# Nanobody design against a MazG domain protein

The target is the NTP pyrophosphohydrolase MazG putative catalytic core domain-containing protein from Mesorhizobium.

Target sequence: MQNYPGKGFEGVSKLHCLQRIETLIDEASVDAIDKARVLLDQFDGRSETLAQAIDDFLLDLMTLVFVVETTRERFHNPARRLARMRLTKISLLLAP

Starting nanobody, numbered sequentially rather than by an antibody scheme: DVQLVESGGGLVQPGGSLRLSCAASGRNIIVHIAGWFRQAPGKEREFIGAIVPATGEAYYALSEKGRFTISRDNSKNTLYLQMNSLRPEDTAVYYCAALANLLGNKGKAYLYWGQGTLVTVSS

In silico complex, binder last:
């Protein structure tokens, strides 16, 4: 179940991935979508619930990028808040 | 090459209705999200709303008063903007934009803009 010897090693890798994705949310560029997808691909196949959470996040990230790129509005974007909430769901699903 | 083509614009009387279309052309294109915008003379481009074709879920600008509805027909890669109760201040060039991939889900996404269609609301 919980395995302490492996947690720190995998946990650090997950933390770096999630921190990088947080930066990509702030960047909100078209390139950020592909970069986030590549980072999240490492969690592919773990569970259907996680796969759905990743899909939901990527959809909301694409929504954010679309709004930012088409309106150039970066400070008052509800889509950014939603994308961060989706990432939190992924983080919880990746926790031991 | 991806092209977005708006159509359906024209002259309409106040109180009338009009449906705009935005057709995405190109082989193996997947539209992830698309939206409608307008630009009245002398004003900045205004966001109207967006739709996610895969789910059909639409999102509208906070200033939108519920007179406009966004929908899609995935079999035609086409988005629609239904405009009701039109007013002279709705006169603008209407644009669509889409974030889409070529070559399936693994392809790099790009933002595409249409050339616009003119809507004139006048007696």
């Amino acid at each position: 179940m919980q395995n302490y010897p492996g947690k720190g090693f995998e946990g650090v890798s997950k933390l770096h991935c999630l921190q990088r994705i947080e930066t990509l949310i702030d960047e909100a560029s078209v390139d950020a979508i592909d970069k986030a997808r590549v980072l999240l691909d490492q969690f592919d196949g773990r569970s259907e619930t996680l796969a759905q959470a990743i899909d939901d996040f990527l959809l909301d990230l694409m929504t954010l990028v679309f709004v930012v790129e088409t309106t150039r509005e970066r400070f008052h974007n509800p889509a950014r808040r939603l994308a961060r909430m989706r990432l939190t769901k992924i983080s919880l699903l990746l926790a031991p | 090459d991806v092209q977005l083509v708006e159509s359906g614009g024209g002259l309409v009387q106040p109180g009338g209705s009009l449906r705009l279309s935005c057709a995405a052309s190109g082989r193996n294109i997947i539209v992830h999200i698309a939206g409608w915008f307008r630009q009245a003379p002398g004003k900045e481009r205004e966001f109207i709303g967006a739709i996610v074709p895969a789910t059909g879920e639409a999102y509208y600008a906070l200033s939108e008063k519920g007179r406009f509805t966004i929908s899609r027909d995935n079999s035609k890669n086409t988005l629609y903007l239904q405009m009701n109760s039109l007013r002279p201040e709705d006169t603008a060039v209407y644009y669509c934009a889409a974030l889409a991939n070529l070559l399936g889900n693994k392809g790099k996404a790009y933002l595409y803009w249409g050339q616009g269609t003119l809507v004139t609301v006048s007696s």

All structures and binding effects here come from computation, not from experiment.

## 1. H32Y+I33M

H32Y+I33M is predicted to bind more weakly than the starting design, so neither change is kept. In the nanobody's CDR1, H32 originally rests against target M62, and I33 against target T63 and F66. The mutant cannot be placed reliably on the target. The larger ring or the longer chain may fit this helix poorly, but their effects cannot be separated.

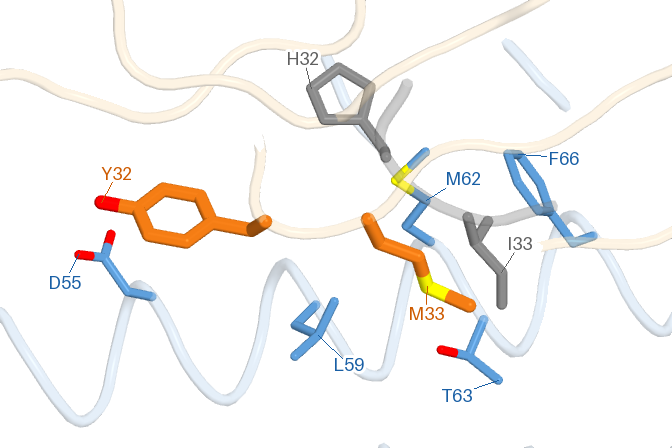
H32Y+I33M near target L59, M62, T63 and F66, with old side chains in gray, new ones in orange and target residues in blue. Only one of the repeated predictions is pictured each time, with dashes for its possible hydrogen bonds; the discussion ignores those that don't recur across predictions.

## 2. A109F

With A109F, the nanobody is predicted to bind more tightly. The CDR3 alanine only grazes target V30, whereas phenylalanine lies against target I33, D34 and M62. The ring probably helps by covering a largely nonpolar patch that a methyl group cannot reach. This mutant becomes the best design so far.

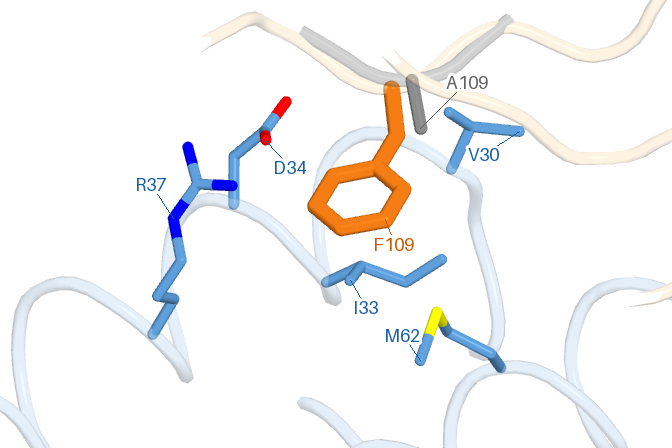
A109F beside target V30, I33, D34 and M62.

## 3. G35Y

G35Y is predicted to bind far more weakly than the A109F design and is dropped. Nanobody G35, in CDR1, sits just within reach of target F66. With tyrosine there, no dependable binding mode emerges, perhaps because the target's ring needs the space that glycine leaves open.

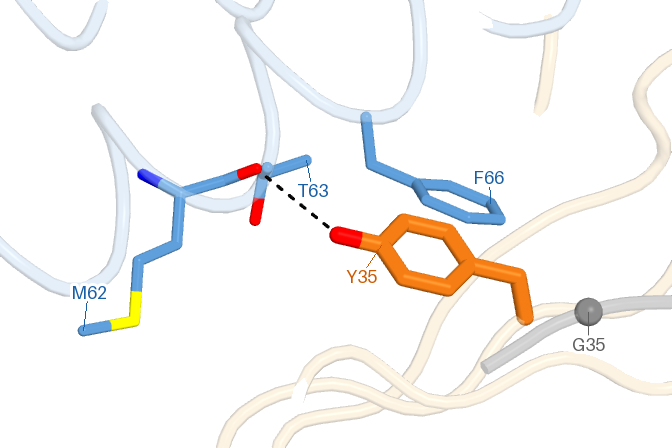
G35Y with target M62, T63 and F66.

## 4. F109R

The F109R mutant is predicted to bind much more weakly, so F109 stays. The change removes the CDR3 ring that covers target I33, D34 and M62, and the resulting complex is uncertain. Arginine could in principle pair with the aspartate, but its charge likely suits the nonpolar neighbors poorly.

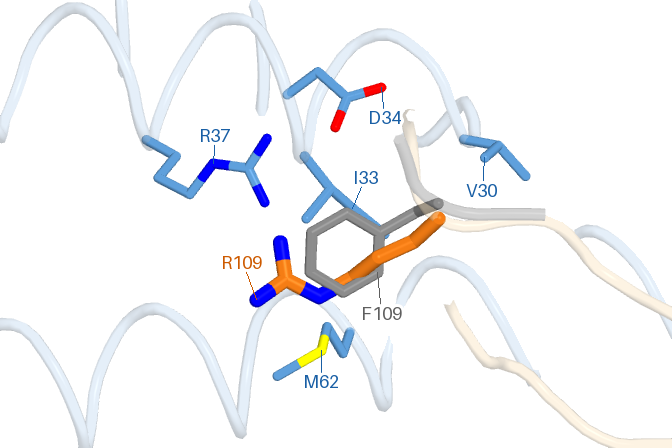
F109R laid onto the earlier design's pose, near target I33, D34, R37 and M62.

## 5. L111N

L111N is predicted to bind far more weakly than the best design so far and is set aside. In CDR3, leucine contacts target F66, E69 and T70, while the asparagine mutant has no trustworthy placement. The side chains are of broadly similar size, which suggests that the loss of hydrophobic character matters.

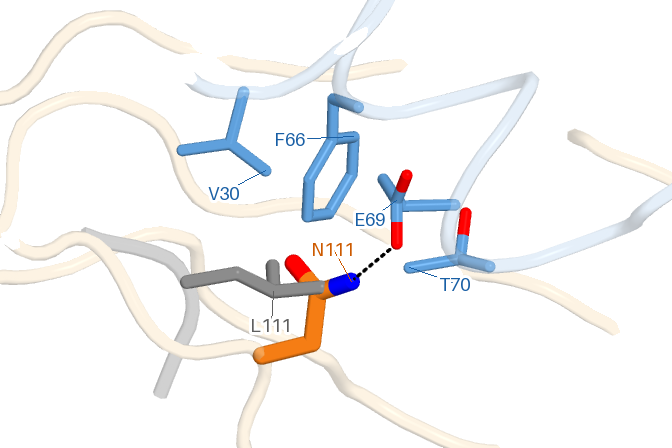
L111N facing target F66, E69 and T70.

## 6. A98M

Carrying A98M, the nanobody is predicted to bind much more weakly, and alanine is retained. This CDR3 residue makes only glancing contact with target F66. Methionine's contacts cannot be assigned with confidence, but its long side chain may lack room at the base of the loop.

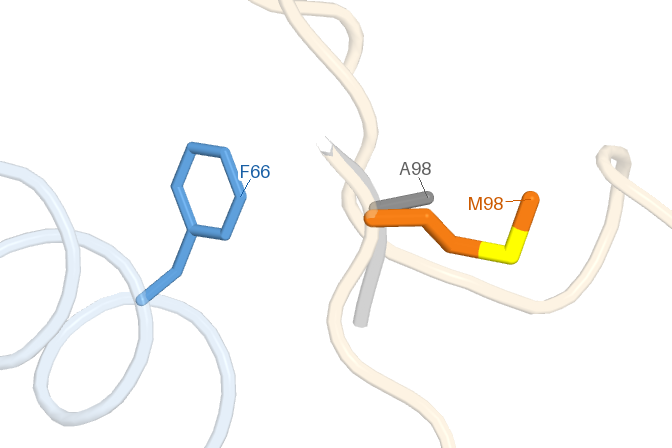
A98M next to target F66.

## 7. F109D

F109D is predicted to bind far more weakly and is discarded. In place of the ring's contacts with target I33, D34 and M62, the aspartate forms a salt bridge with target R37 and sits close to the negative charge of target D34. Lost nonpolar contact and charge repulsion apparently outweigh the new ion pair.

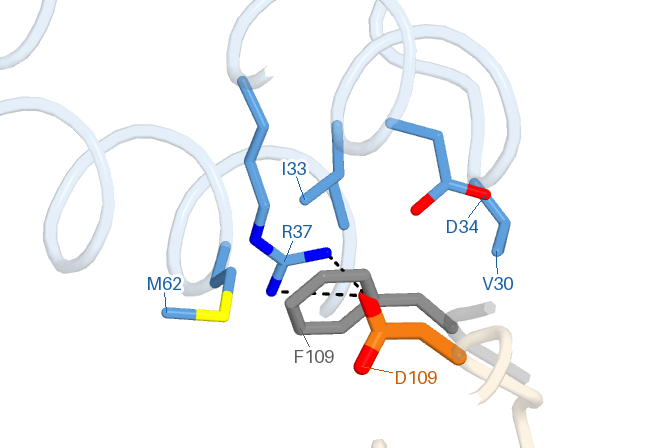
F109D among target I33, D34, R37 and M62.

## 8. A98Y

Against the best design so far, A98Y is predicted to bind much more weakly. Alanine's light touch on target F66 gives way to a complex too uncertain to interpret. Together with A98M, this suggests that nanobody position 98 has little room for bulk, whether flexible or aromatic. Alanine stays.

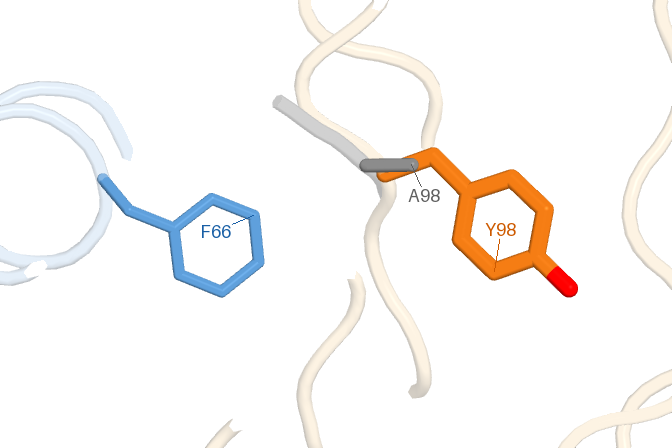
A98Y alongside target F66.

## 9. F109P+L111I

F109P+L111I is predicted to bind more weakly, and the pair is not kept. Proline still meets target I33 but gives up D34 and M62. Isoleucine preserves leucine's contacts with target F66, E69 and T70 and adds V30. Elsewhere, nanobody R45 loses a hydrogen bond to the backbone of target T70, and nanobody L99 loses contact with target V30. The missing ring is a plausible cause, though neither change is tested alone.

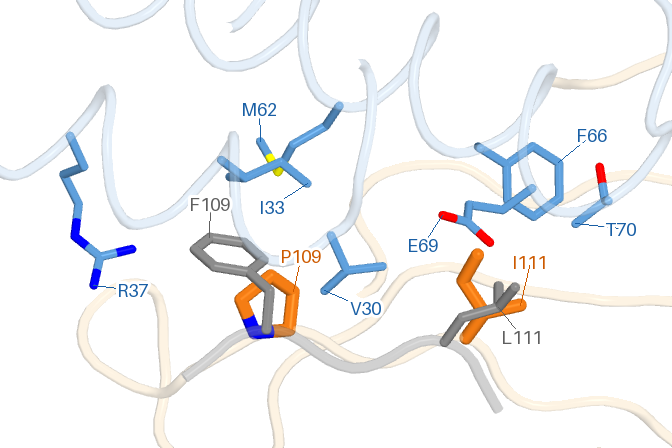
F109P+L111I with target V30, I33, M62, F66, E69 and T70.

## 10. L99M+Y110S

The double mutant L99M+Y110S is predicted to bind far more weakly, so both changes are dropped. In CDR3, L99 nestles against target V30, I33 and M62, while Y110 only brushes target V30. No clear binding arrangement is found for the mutant. Methionine may fit the patch less well, or losing tyrosine may unsettle the loop.

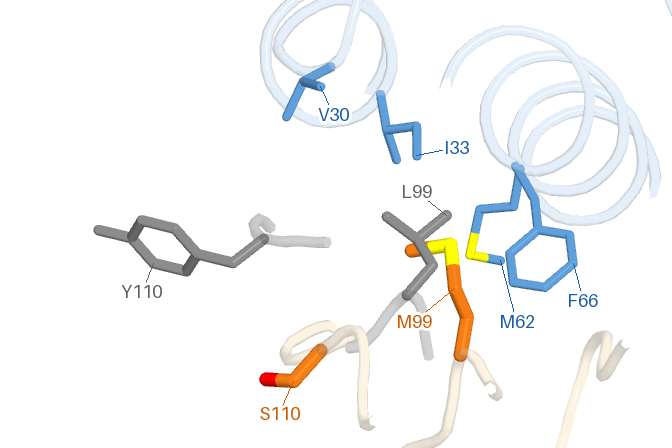
L99M+Y110S near target V30, I33, M62 and F66.

## 11. A97V

With A97V, the nanobody is predicted to bind more weakly, and A97 remains. This CDR3 alanine lies against target F66; valine keeps that contact and also reaches target T70. The contacts alone do not explain the decline, although a branched side chain might crowd a snug site.

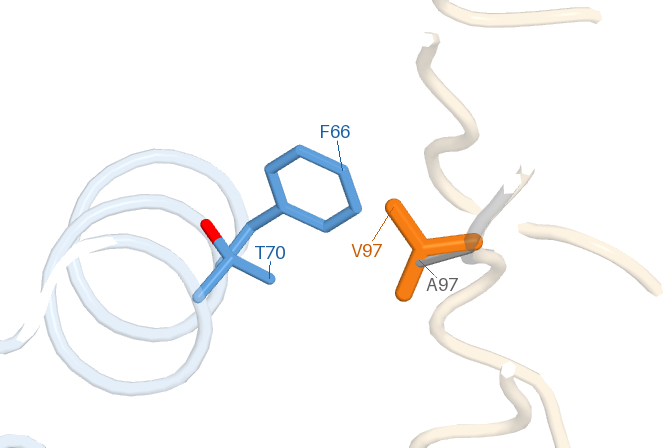
A97V beside target F66 and T70.

## 12. I33L+F109K

I33L+F109K is predicted to bind much more weakly and is not carried forward. Beforehand, nanobody I33 meets target T63 and F66, and nanobody F109 covers target I33, D34 and M62. Afterward, the nanobody's position is unresolved. A penalty for lysine would agree with the other charged replacements of F109, but leucine may contribute too.

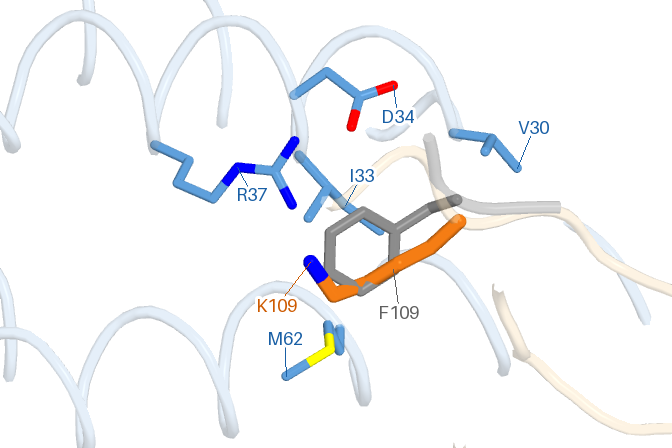
F109K superimposed on the earlier design's pose, with target I33, D34, R37 and M62.

## 13. A97T+A98P

Compared with the best design so far, A97T+A98P is predicted to bind more weakly and is set aside. The nanobody sits differently on the target. Both alanines originally touch target F66, A98 only lightly; now threonine has no consistent target contact and proline just grazes target L59. Either threonine's polar branch or proline's constrained backbone could reshape the base of CDR3.

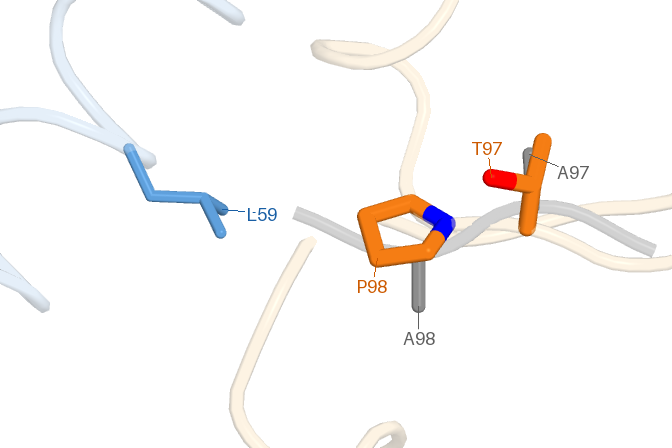
A97T+A98P near target L59, with the old nanobody laid onto the new pose.

## 14. A97L

A97L is predicted to bind far more weakly, so alanine is kept. Where alanine fits against target F66, leucine leaves the complex poorly defined. The penalty grows from valine to the larger leucine, suggesting that space limits this position even for hydrophobic residues.

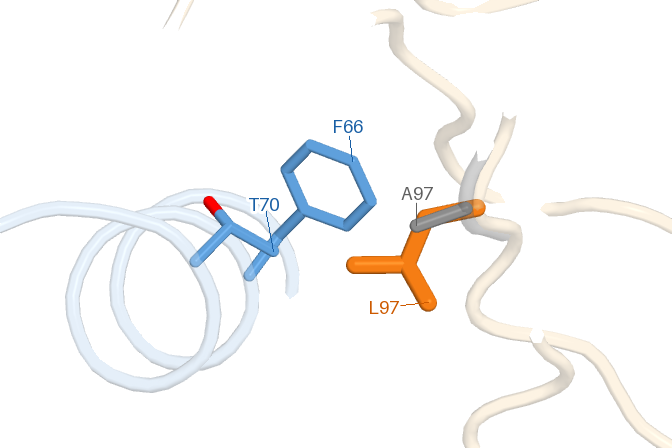
A97L facing target F66 and T70.

## 15. I33W+A97N

The I33W+A97N mutant is predicted to bind much more weakly and is discarded. Nanobody I33 and A97 both border target F66, and the isoleucine also meets target T63. The new contacts cannot be read reliably. Both changes add bulk around the same target ring, so either could obstruct it.

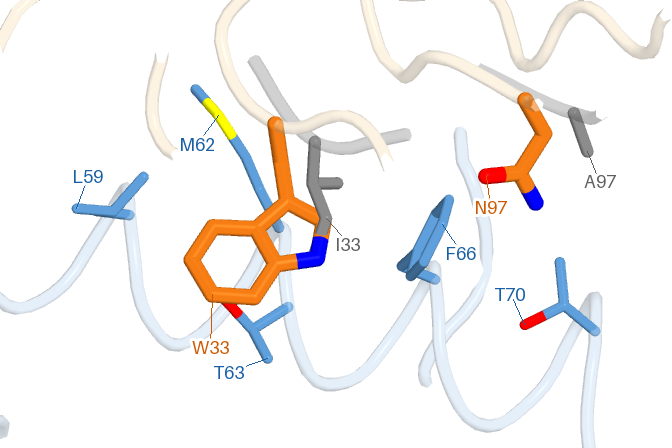
I33W+A97N with target M62, T63, F66 and T70.

## 16. L111R

With L111R, the design is predicted to bind far more weakly, and leucine stays. Its contacts with target F66, E69 and T70 are replaced by no convincing arrangement. Despite the nearby glutamate, a long, charged side chain seems a poor substitute for a compact hydrophobic one beside the aromatic ring.

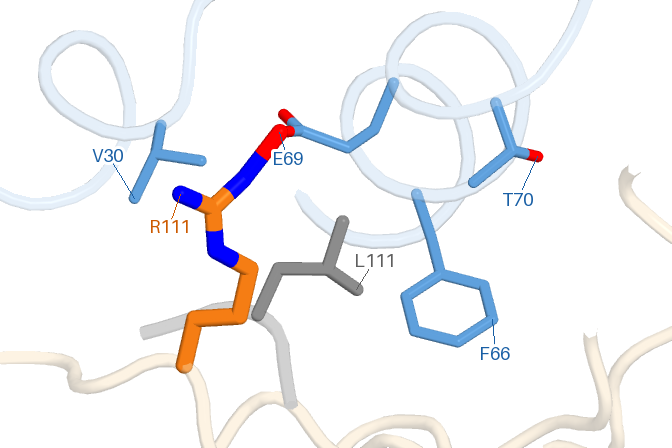
L111R near target V30, F66, E69 and T70.

## 17. N101Y+K106W

N101Y+K106W is predicted to bind much more weakly and is dropped. In the best design so far, both CDR3 residues merely skim target R37, and the mutant cannot be positioned with any certainty. Such marginal contacts do not explain so large a loss; an effect on loop shape is possible.

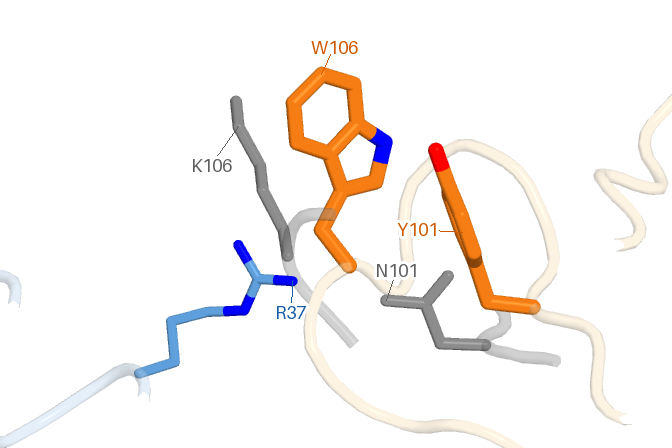
N101Y+K106W beside target R37.

## 18. L111W

The L111W mutant is predicted to bind far more weakly and is not kept. Leucine lies along target F66, E69 and T70, whereas tryptophan yields no credible complex. Hydrophobicity alone appears insufficient here, with the indole probably too large for the site.

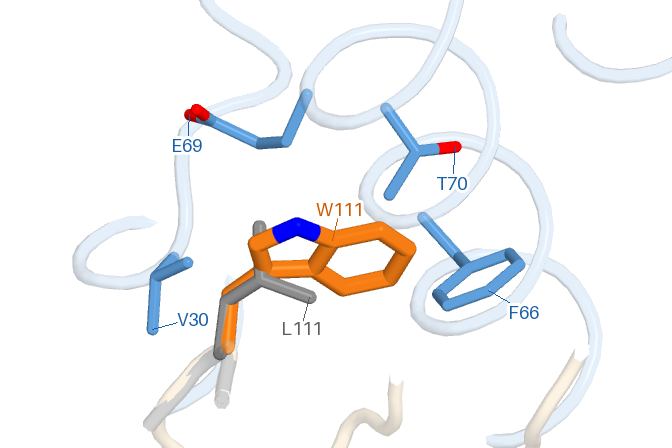
L111W overlaid on the earlier design's pose, with target F66, E69 and T70.

## 19. I33V+L111I

I33V+L111I is predicted to bind more tightly than the best design so far, and both changes are kept. Nanobody V33 retains contact with target T63 and F66 and adds M62. Nanobody I111 holds target F66 and E69 but no longer reaches T70. Nanobody A50 and L99 both gain contact with target F66, while L99 leaves target V30 and nanobody K108 loses its salt bridge with target D31.

These modest changes in shape may let the nanobody settle more closely around target F66. Neither can take the credit alone, since I33V appears only here and L111I otherwise appears only with F109P.

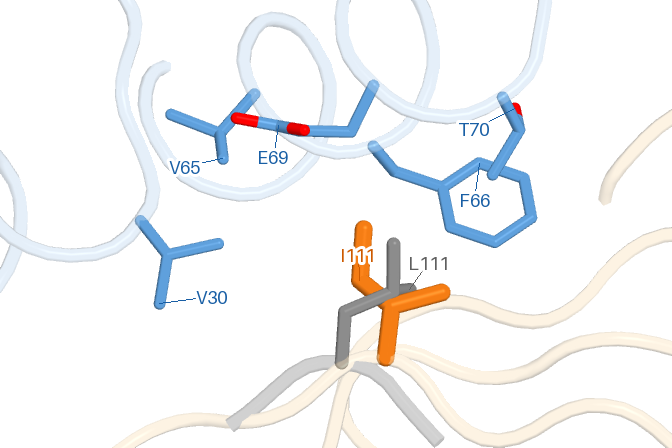
L111I among target V30, V65, F66, E69 and T70.

## Final design

The best design overall is I33V+A109F+L111I. It is predicted to bind far more tightly than the starting nanobody, with moderate confidence in the modelled interface.

Final sequence: DVQLVESGGGLVQPGGSLRLSCAASGRNIIVHVAGWFRQAPGKEREFIGAIVPATGEAYYALSEKGRFTISRDNSKNTLYLQMNSLRPEDTAVYYCAALANLLGNKGKFYIYWGQGTLVTVSS

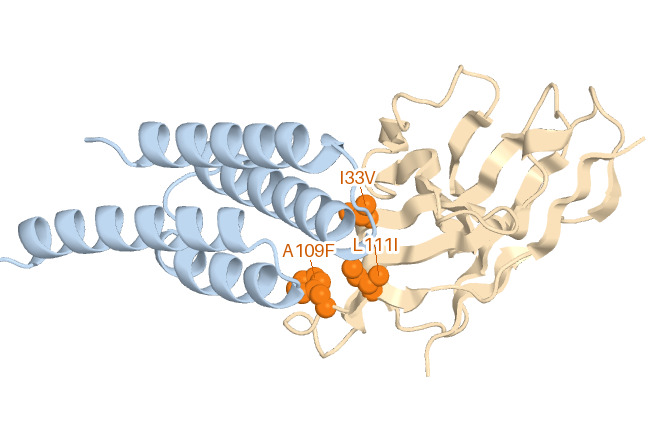
The whole final complex, with the target in pale blue, the nanobody in pale orange and the I33V+A109F+L111I side chains as orange spheres.

## What this target wants from a binder

The predictions favor a closely fitted hydrophobic surface over the target's helices, centered on target F66 and M62. Nanobody V33, F37, A50, A97, L99 and I111 surround target F66, while nanobody H32, V33, L99 and F109 meet target M62. The framework takes part as well, with F37, F47, A61 and W113 together covering target T70, T71 and F75, and V52 in CDR2 contacts target L59.

On the nanobody, added bulk is favored at position 109, where phenylalanine reaches target I33 and M62. Positions 33 and 111 do best with compact, branched hydrophobic residues, valine and isoleucine being the best pair tried. Positions 35, 97 and 98 are best left small, as glycine, alanine and alanine.

The predictions argue against enlarging those small residues, placing a charge at 109, or putting a polar, charged or very large side chain at 111. Nanobody H32, L99, N101, K106 and Y110 are reasonable to retain, though they are tested only in paired changes. Overall, predicted binding seems to depend more on nonpolar fit than on any single salt bridge.